A helical minibinder on the surface of a NUDIX hydrolase

The binder covered a surface of a NUDIX hydrolase from Acidimicrobiales made up of one face of a helix, neighbouring strands and an extended loop. Nonpolar side chains lay there among many acidic ones. All structures and binding outcomes described here were computed, and none was measured.

Target sequence: MVEAEMCDPDGGVHARDVVRHPGAVSILPLHDDGTVTLVRQYRVAPDGDLLEIPAGKADRNDEDPVDLALRELAEEVGLAASSCVRLAGFYLSPGYSDEWHETFLATGLSEVPTEFDGVEERHMDLVRLGLTDAVEAVASGGIVDAKTIIALLATERRGPGARST

Starting binder sequence: SLLDRPNSPEALALERRYSQAVEEASRRASGLSPAERRLAMNAAAAEVYPTMTDDEKRFIRAFVRRERRLRQ

Co-folded model of the target and the binder:
């Protein structure tokens, strides 16, 4: 119920306790050397740091999901991609929220300026590791964020020979 | 440091070099989808930004942050 940003305190609807959410996108940056970049982000509800892919909230400005995903990648991580493909769309927790999420794969990565003065301003760590190691972390419980799990497993399923954009 | 001298000729020339590249890419892509325009703008940024020194990169990051605030 209490998502830290619940816009509707209780909805006023007894039989339909639903958190309304504008939706979000996330994007897995896959480097040419087979590594991915994740962010280590503190989350209030689990009260701890999670390894996650970069993500951005759709804030109702009618923004195209791919444009939003690419913008968030540049702003949060300082990466531009020459290719961005959709991996999946899904409800994160439909039992209580209508949040719709789309996750993307970014390849052909290059350095660009972040919107904030580096990662230190956001108090986030960037973590770079092999795609195989990241997928193993899903299995071992080192990665427990749903959108990140989905993006990693969907990317692994594509494989090197299935990587078409 | 360029952050200490933001109105120096060197700082202003760097701002122009960066912003002109990105704005030109945006203009060439004006009839394309938002995603395609973003790709073009990011490609222009990616051609210029990695060639900069660390001092120049710090300055450009501050410039981009300021520019976003002004659009809000």
């Amino acid at each position: 119920m209490v998502e830290a940003e619940m816009c509707d305190p209780d909805g006023g609807v007894h039989a339909r306790d639903v958190v309304r959410h504008p939706g979000a996108v996330s994007i897995l940056p896959l480097h040419d050397d087979g590594t991915v970049t994740l962010v280590r982000q503190y989350r209030v509800a689990p009260d701890g740091d999670l390894l996650e892919i970069p993500a951005g909230k759709a804030d109702r400005n009618d923004e195209d999901p791919v444009d939003l995903a690419l913008r968030e990648l540049a702003e949060e991580v300082g990466l531009a991609a020459s290719s961005c493909v959709r991996l999946a769309g899904f409800y994160l927790s439909p039992g209580y929220s209508d949040e719709w999420h789309e996750t993307f794969l970014a390849t052909g990565l290059s350095e660009v300026p972040t919107e904030f003065d580096g990662v230190e301003e956001r108090h986030m760590d960037l973590v770079r590791l092999g795609l195989t190691d990241a997928v193993e972390a899903v299995a071992s419980g080192g990665i427990v964020d749903a959108k990140t799990i989905i993006a990693l497993l969907a990317t692994e399923r594509r494989g090197p020979g299935a990587r078409s954009t | 440091s360029l952050l200490d001298r933001p109105n120096s000729p060197e700082a202003l020339a760097l701002e122009r070099r960066y912003s002109q590249a990105v704005e030109e890419a945006s203009r060439r892509a004006s009839g394309l989808s938002p995603a395609e325009r973003r790709l073009a703008m990011n490609a222009a940024a990616a051609e210029v930004y990695p060639t900069m020194t660390d001092d120049e990169k710090r300055f450009i990051r501050a410039f981009v942050r300021r520019e976003r605030r002004l659009r809000q």

The second helix of the 72-residue binder ran from target D64, V66, D67 and L70, past A80, to E111 and V112. Its first and third helices met target P113, and the third also faced nearby acidic residues. Each candidate was made from the best design so far, called the reference, and compared with it.

The N42G+A45G candidate was predicted to engage the target far less strongly than the starting reference. Both positions lay in the second helix, where binder N42 had rested against target A80 and binder A45 against target V112. With the glycines, no reliable binding arrangement emerged. Glycine removes packing surface and tends to destabilize helices, and either effect could have contributed, at either position.

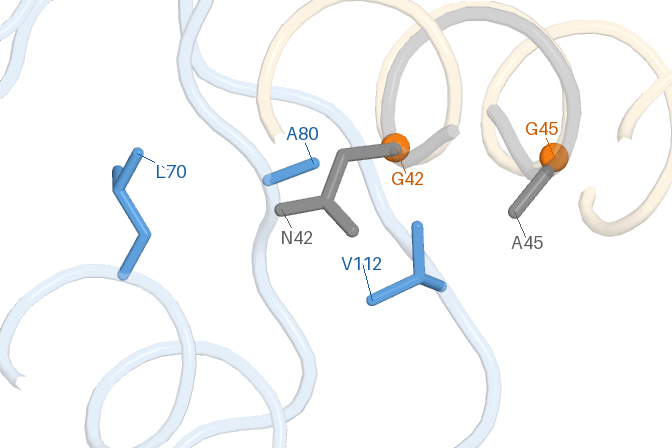
N42G+A45G near target L70, A80 and V112, with old side chains in gray, new ones in orange and target residues in blue. The close-ups each come from a single predicted structure, whose polar contacts are dashed; the text counts only contacts that most of the models share.

With K57L engineered into its third helix, the binder was predicted to be a far looser partner. Binder K57 had formed a salt bridge with target E111, whereas the variant could not be placed on the target with confidence. Leucine cannot pair with a carboxylate, so the loss of that charge pairing was a likely cause.

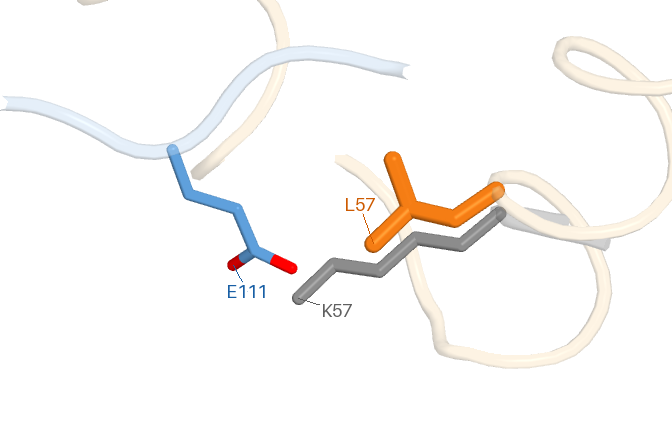
K57L beside target E111, with the variant laid onto the earlier design's pose.

When A45S was made, predicted recognition of the target improved. Serine packed against target V112 as alanine had, and in the third helix binder R68 added packing against target E75. Serine keeps the side-chain carbon that glycine lacks and adds only a hydroxyl, which the site apparently accommodated. No hydrogen bond to the target appeared to account for the gain. This candidate became the reference.

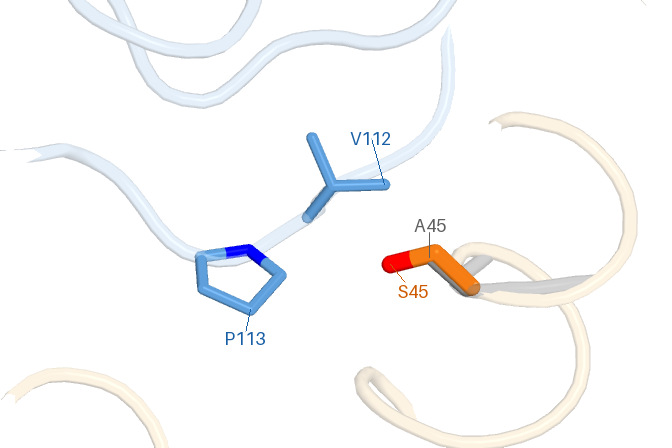
A45S beside target V112 and P113.

Set against the new reference, Y18D was predicted to underperform it by a wide margin. Binder Y18, in the first helix, had lain against target P113, while aspartate held no lasting contact with the target. Aromatic rings pack well on proline, and a short, charged side chain probably could neither reach nor cover it.

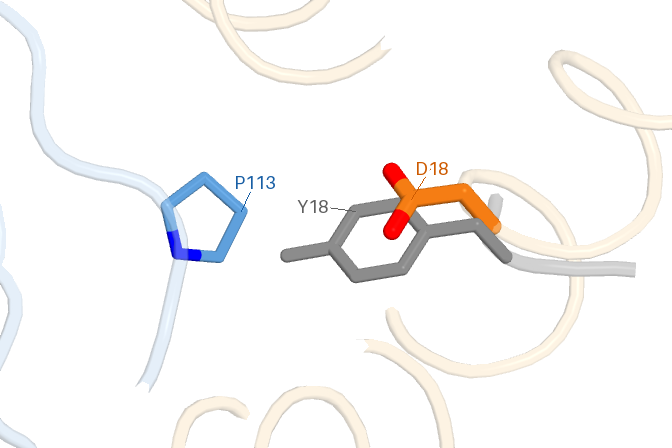
Y18D beside target P113.

The L39M candidate was predicted to engage the target more strongly than the reference. In the second helix, binder L39 had packed on target L70. Methionine kept that contact and extended to target S83 and C84, although binder N42 lost its packing on target A80. The longer, unbranched side chain seemed better able to follow the surface from helix to strand. L39M joined A45S in the reference.

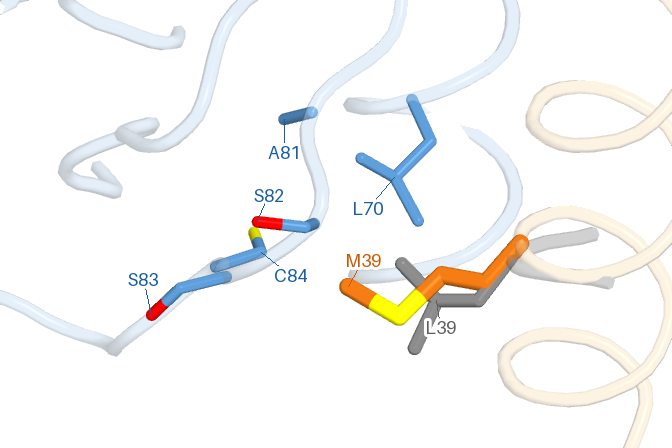
L39M among target L70, A81, S82, S83 and C84.

With Y49F+R68Q built in, the binder was expected to be a looser partner. At binder position 49, in the second helix, phenylalanine preserved the tyrosine's packing on target E111, V112 and P113. Binder R68 had formed salt bridges with target E75 and E115, whereas glutamine packed and hydrogen-bonded with E75 alone. Elsewhere, binder R61 exchanged target D117 for E111 as its salt-bridge partner, and binder N42 regained target A80. Losing a positive charge beside the glutamates was a plausible cause, but a role for the tyrosine hydroxyl could not be excluded.

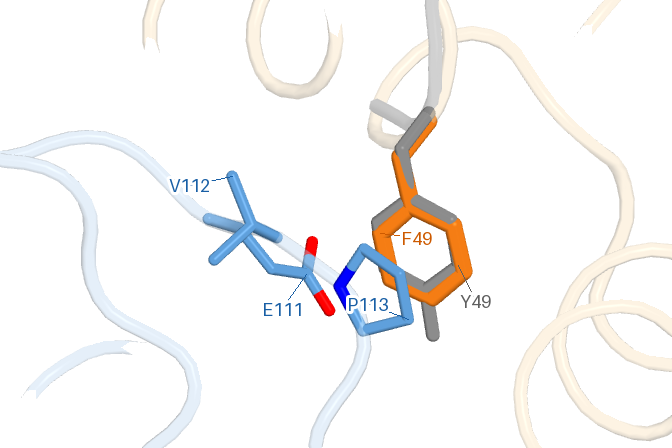
Y49F against target E111, V112 and P113.

Once R58N was made, predicted recognition deteriorated sharply. Neither arginine nor asparagine at this third-helix position touched the target consistently. Binder R61 lost its salt bridge with target D117 and binder N42 regained target A80, but these changes did not explain so large a decline. Asparagine is poorly suited to helices, so the effect may have arisen within the binder.

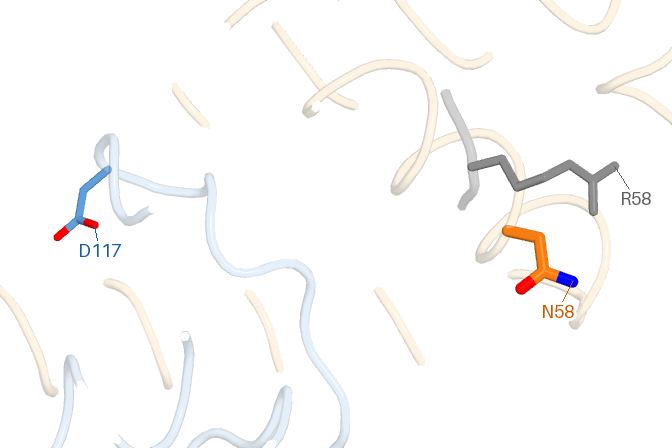
R58N and target D117.

Measured only in prediction against the reference, Y49N+R58Y fell far short of it. Binder Y49 had spanned target E111, V112 and P113, while binder R58 had no stable partner on the target. The variant yielded no dependable pose. Replacing a broad ring with a small amide was the more obvious liability, although position 58 had already proved sensitive and the two effects could not be separated.

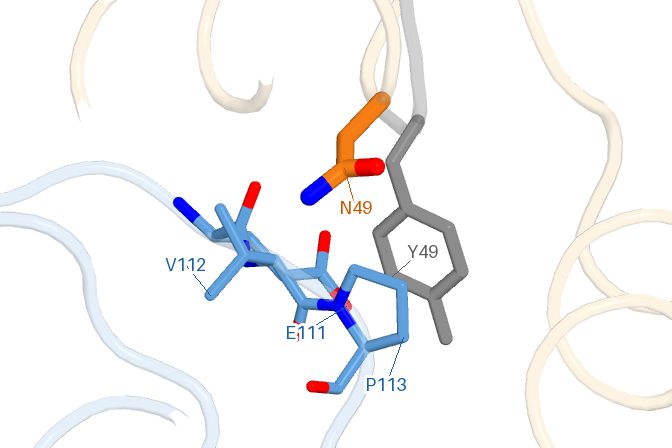
Y49N beside target E111, V112 and P113, with the variant laid onto the earlier design's pose.

The A35G+R38E candidate was predicted to engage the target far less strongly than the reference. Near the start of the second helix, binder A35 had packed on target V66, while glycine merely grazed target D67. Binder R38 had lain along target D67, L70 and R71, forming a salt bridge with D67 despite the like charge of R71. Glutamate still packed on target R71 and paired with target R60, but it sat close to the acidic E63 and E75. Binder P34 also lost target D64 and D67, and binder M39 lost target S83. Charge repulsion and reduced packing may both have loosened this end of the interface.

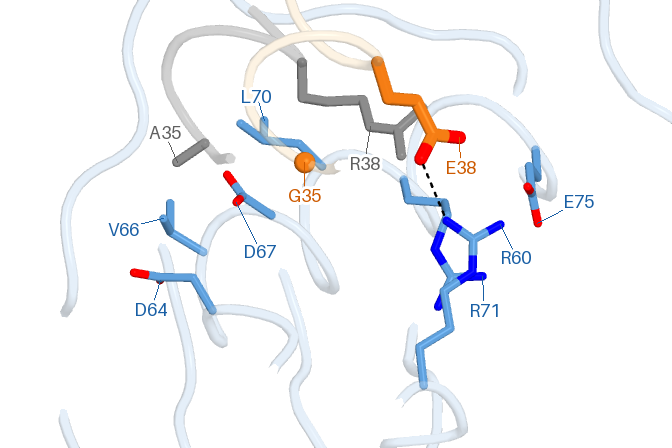
A35G+R38E among target R60, D64, V66, D67, L70, R71 and E75.

With P50S+R58E engineered in, the binder was predicted to be a tighter partner. Binder P50, in the second helix, had packed on target E111, but serine made no persistent contact with the target, and neither did glutamate at position 58. As with R58N, binder N42 regained target A80 and binder R61 lost its salt bridge with target D117, so these shifts did not explain the outcome. Removing a helical proline may have eased the backbone, and glutamate suits a helix better than asparagine, but neither substitution could be credited alone. Both entered the reference.

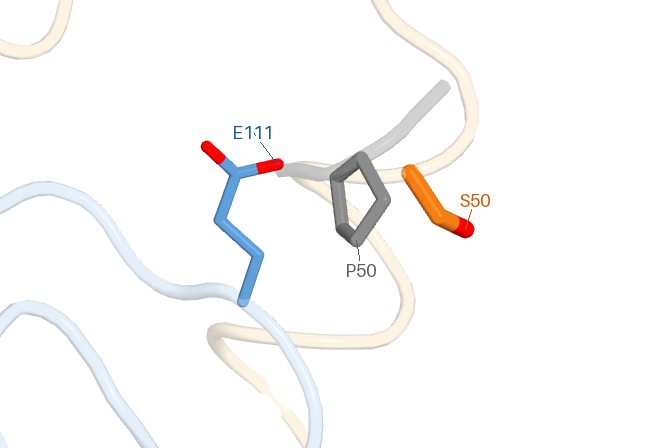
P50S beside target E111.

When I60V was made, predicted recognition continued essentially unaltered. Valine in the third helix packed on target P113 as isoleucine had, suggesting that the extra carbon of isoleucine was dispensable. The reference retained I60.

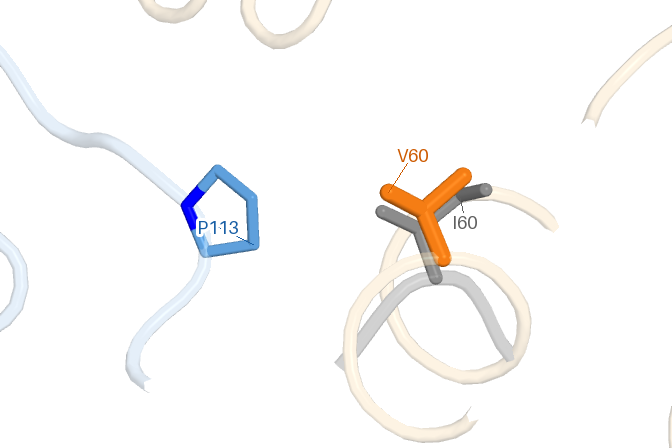
I60V beside target P113.

In the computed comparison, P34G+N42G greatly underperformed the reference. In the second helix, binder P34 had packed on target D64 and D67, and binder N42 on target A80. The glycines only brushed the surface, G34 at target D67 and G42 around target A80 and S110, and the binder shifted. Binder V22 came onto target P113 and E115, and binder A35 onto target D67, while binder Y18, S45 and Y49 lost target P113, V112 and E111, respectively. The original side chains probably helped seat the helix. Both candidates containing N42G fared badly, though it was never tested alone.

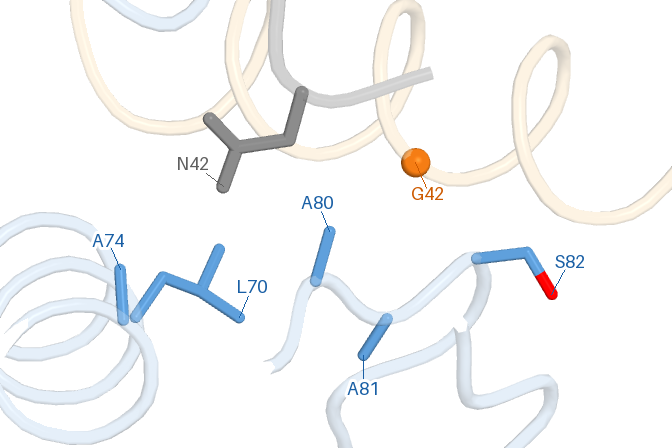
N42G among target L70, A74, A80, A81 and S82.

The A35L candidate was predicted to engage the target less strongly than the reference. Leucine packed on target V66 as alanine had, but binder P34 lost target D64 and D67, and binder M39 lost target S83. In the third helix, binder R65 gained a hydrogen bond to target T114, while binder R68 gained one to the backbone of target E115 and a salt bridge with E121. The larger side chain may have propped the start of the second helix away from the target, at a cost that the new polar contacts did not repay.

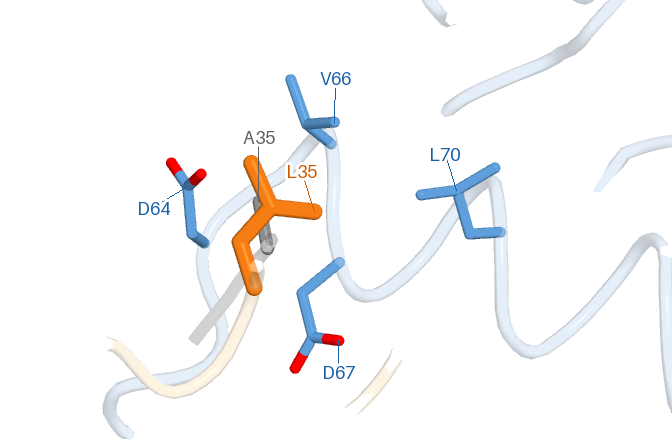
A35L among target D64, V66, D67 and L70.

With A46V in its second helix, the binder was expected to be a much looser partner. Binder A46 had only lightly touched target A80, S110, E111 and V112, whereas valine packed directly on S110 and V112. The added contact may have reflected crowding, since valine branches close to the backbone, and valine is also less favorable than alanine in a helix.

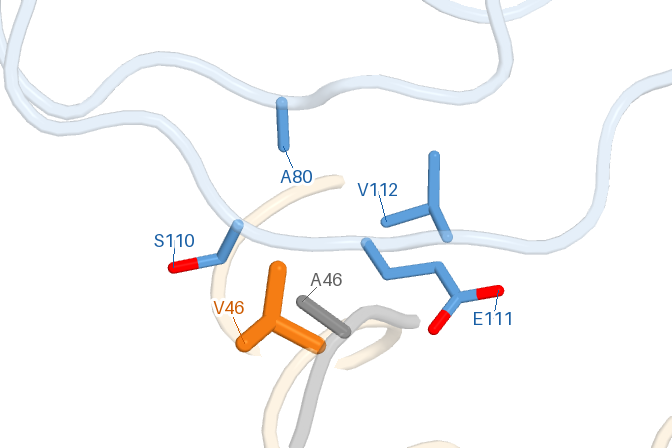
A46V among target A80, S110, E111 and V112.

When Y49E was made, predicted recognition deteriorated severely. The packing of binder Y49 across target E111, V112 and P113 gave way to a complex with no well-defined arrangement. Glutamate removed the ring and would have brought a negative charge near target E111. Together with the candidates containing phenylalanine and asparagine here, this suggested a need for an aromatic surface.

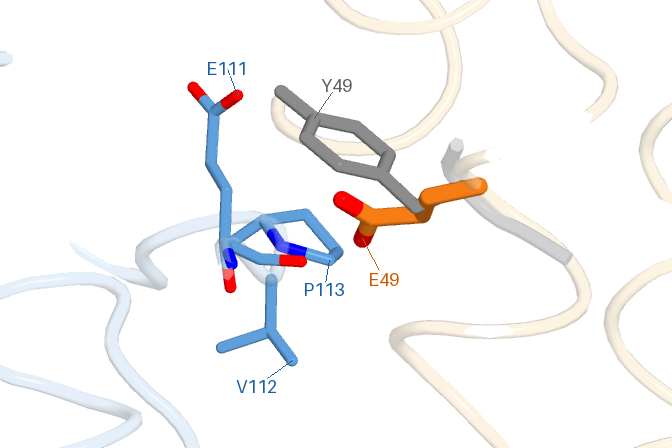
Y49E beside target E111, V112 and P113, with the variant laid onto the earlier design's pose.

Set against the reference, Y18R+I60V was predicted to underperform it. Both new side chains still packed on target P113, but binder S45 lost target V112 and binder V64 lost P113. Because I60V alone had been neutral, Y18R was the likelier cause. The long arginine side chain could reach the proline, unlike aspartate, but apparently replaced the flat tyrosine ring imperfectly.

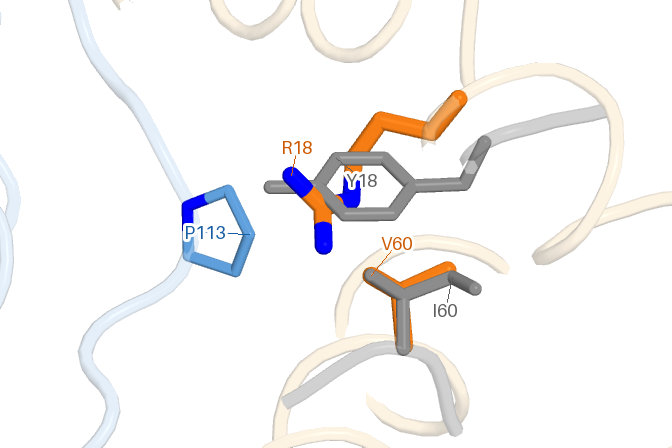
Y18R+I60V around target P113.

The best design carried L39M+A45S+P50S+R58E. It was predicted to bind far better than the starting design, with a confidently modelled interface.

Final binder sequence: SLLDRPNSPEALALERRYSQAVEEASRRASGLSPAERRMAMNAASAEVYSTMTDDEKEFIRAFVRRERRLRQ

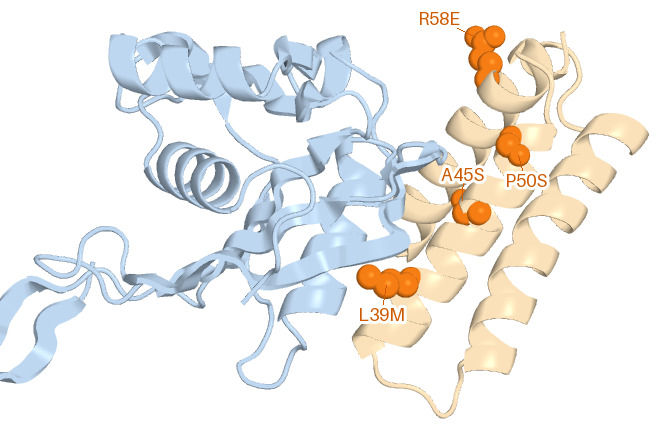
The whole final complex, with the target in pale blue, the binder in pale orange and the side chains that differ from the start as orange spheres.

The predictions favored a binder that enclosed target P113 with aromatic rings at positions 18 and 49, supported by I60 or valine, R61 and V64. Along the second helix, they favored methionine at 39, reaching from target L70 to S82, S83 and C84, and small side chains at close approaches: alanine at 35 and 46, and serine at 45. Binder P34 and N42 were best retained, and S50 and E58 were favored as a pair, without steady target contact.

Positive charge appeared to suit the acidic margins. The clearest case was binder K57 at target E111, with less direct evidence for binder R38 at target D67 and binder R68 near target E115. In the final model, binder R65 and R69 also paired with target D117, and binder R71 with target E115. The predictions disfavored acidic replacements for the two tyrosines, added bulk at 35 or 46, asparagine at 58, and combinations that put glycine into the contact face of the second helix or reversed the charge at 38.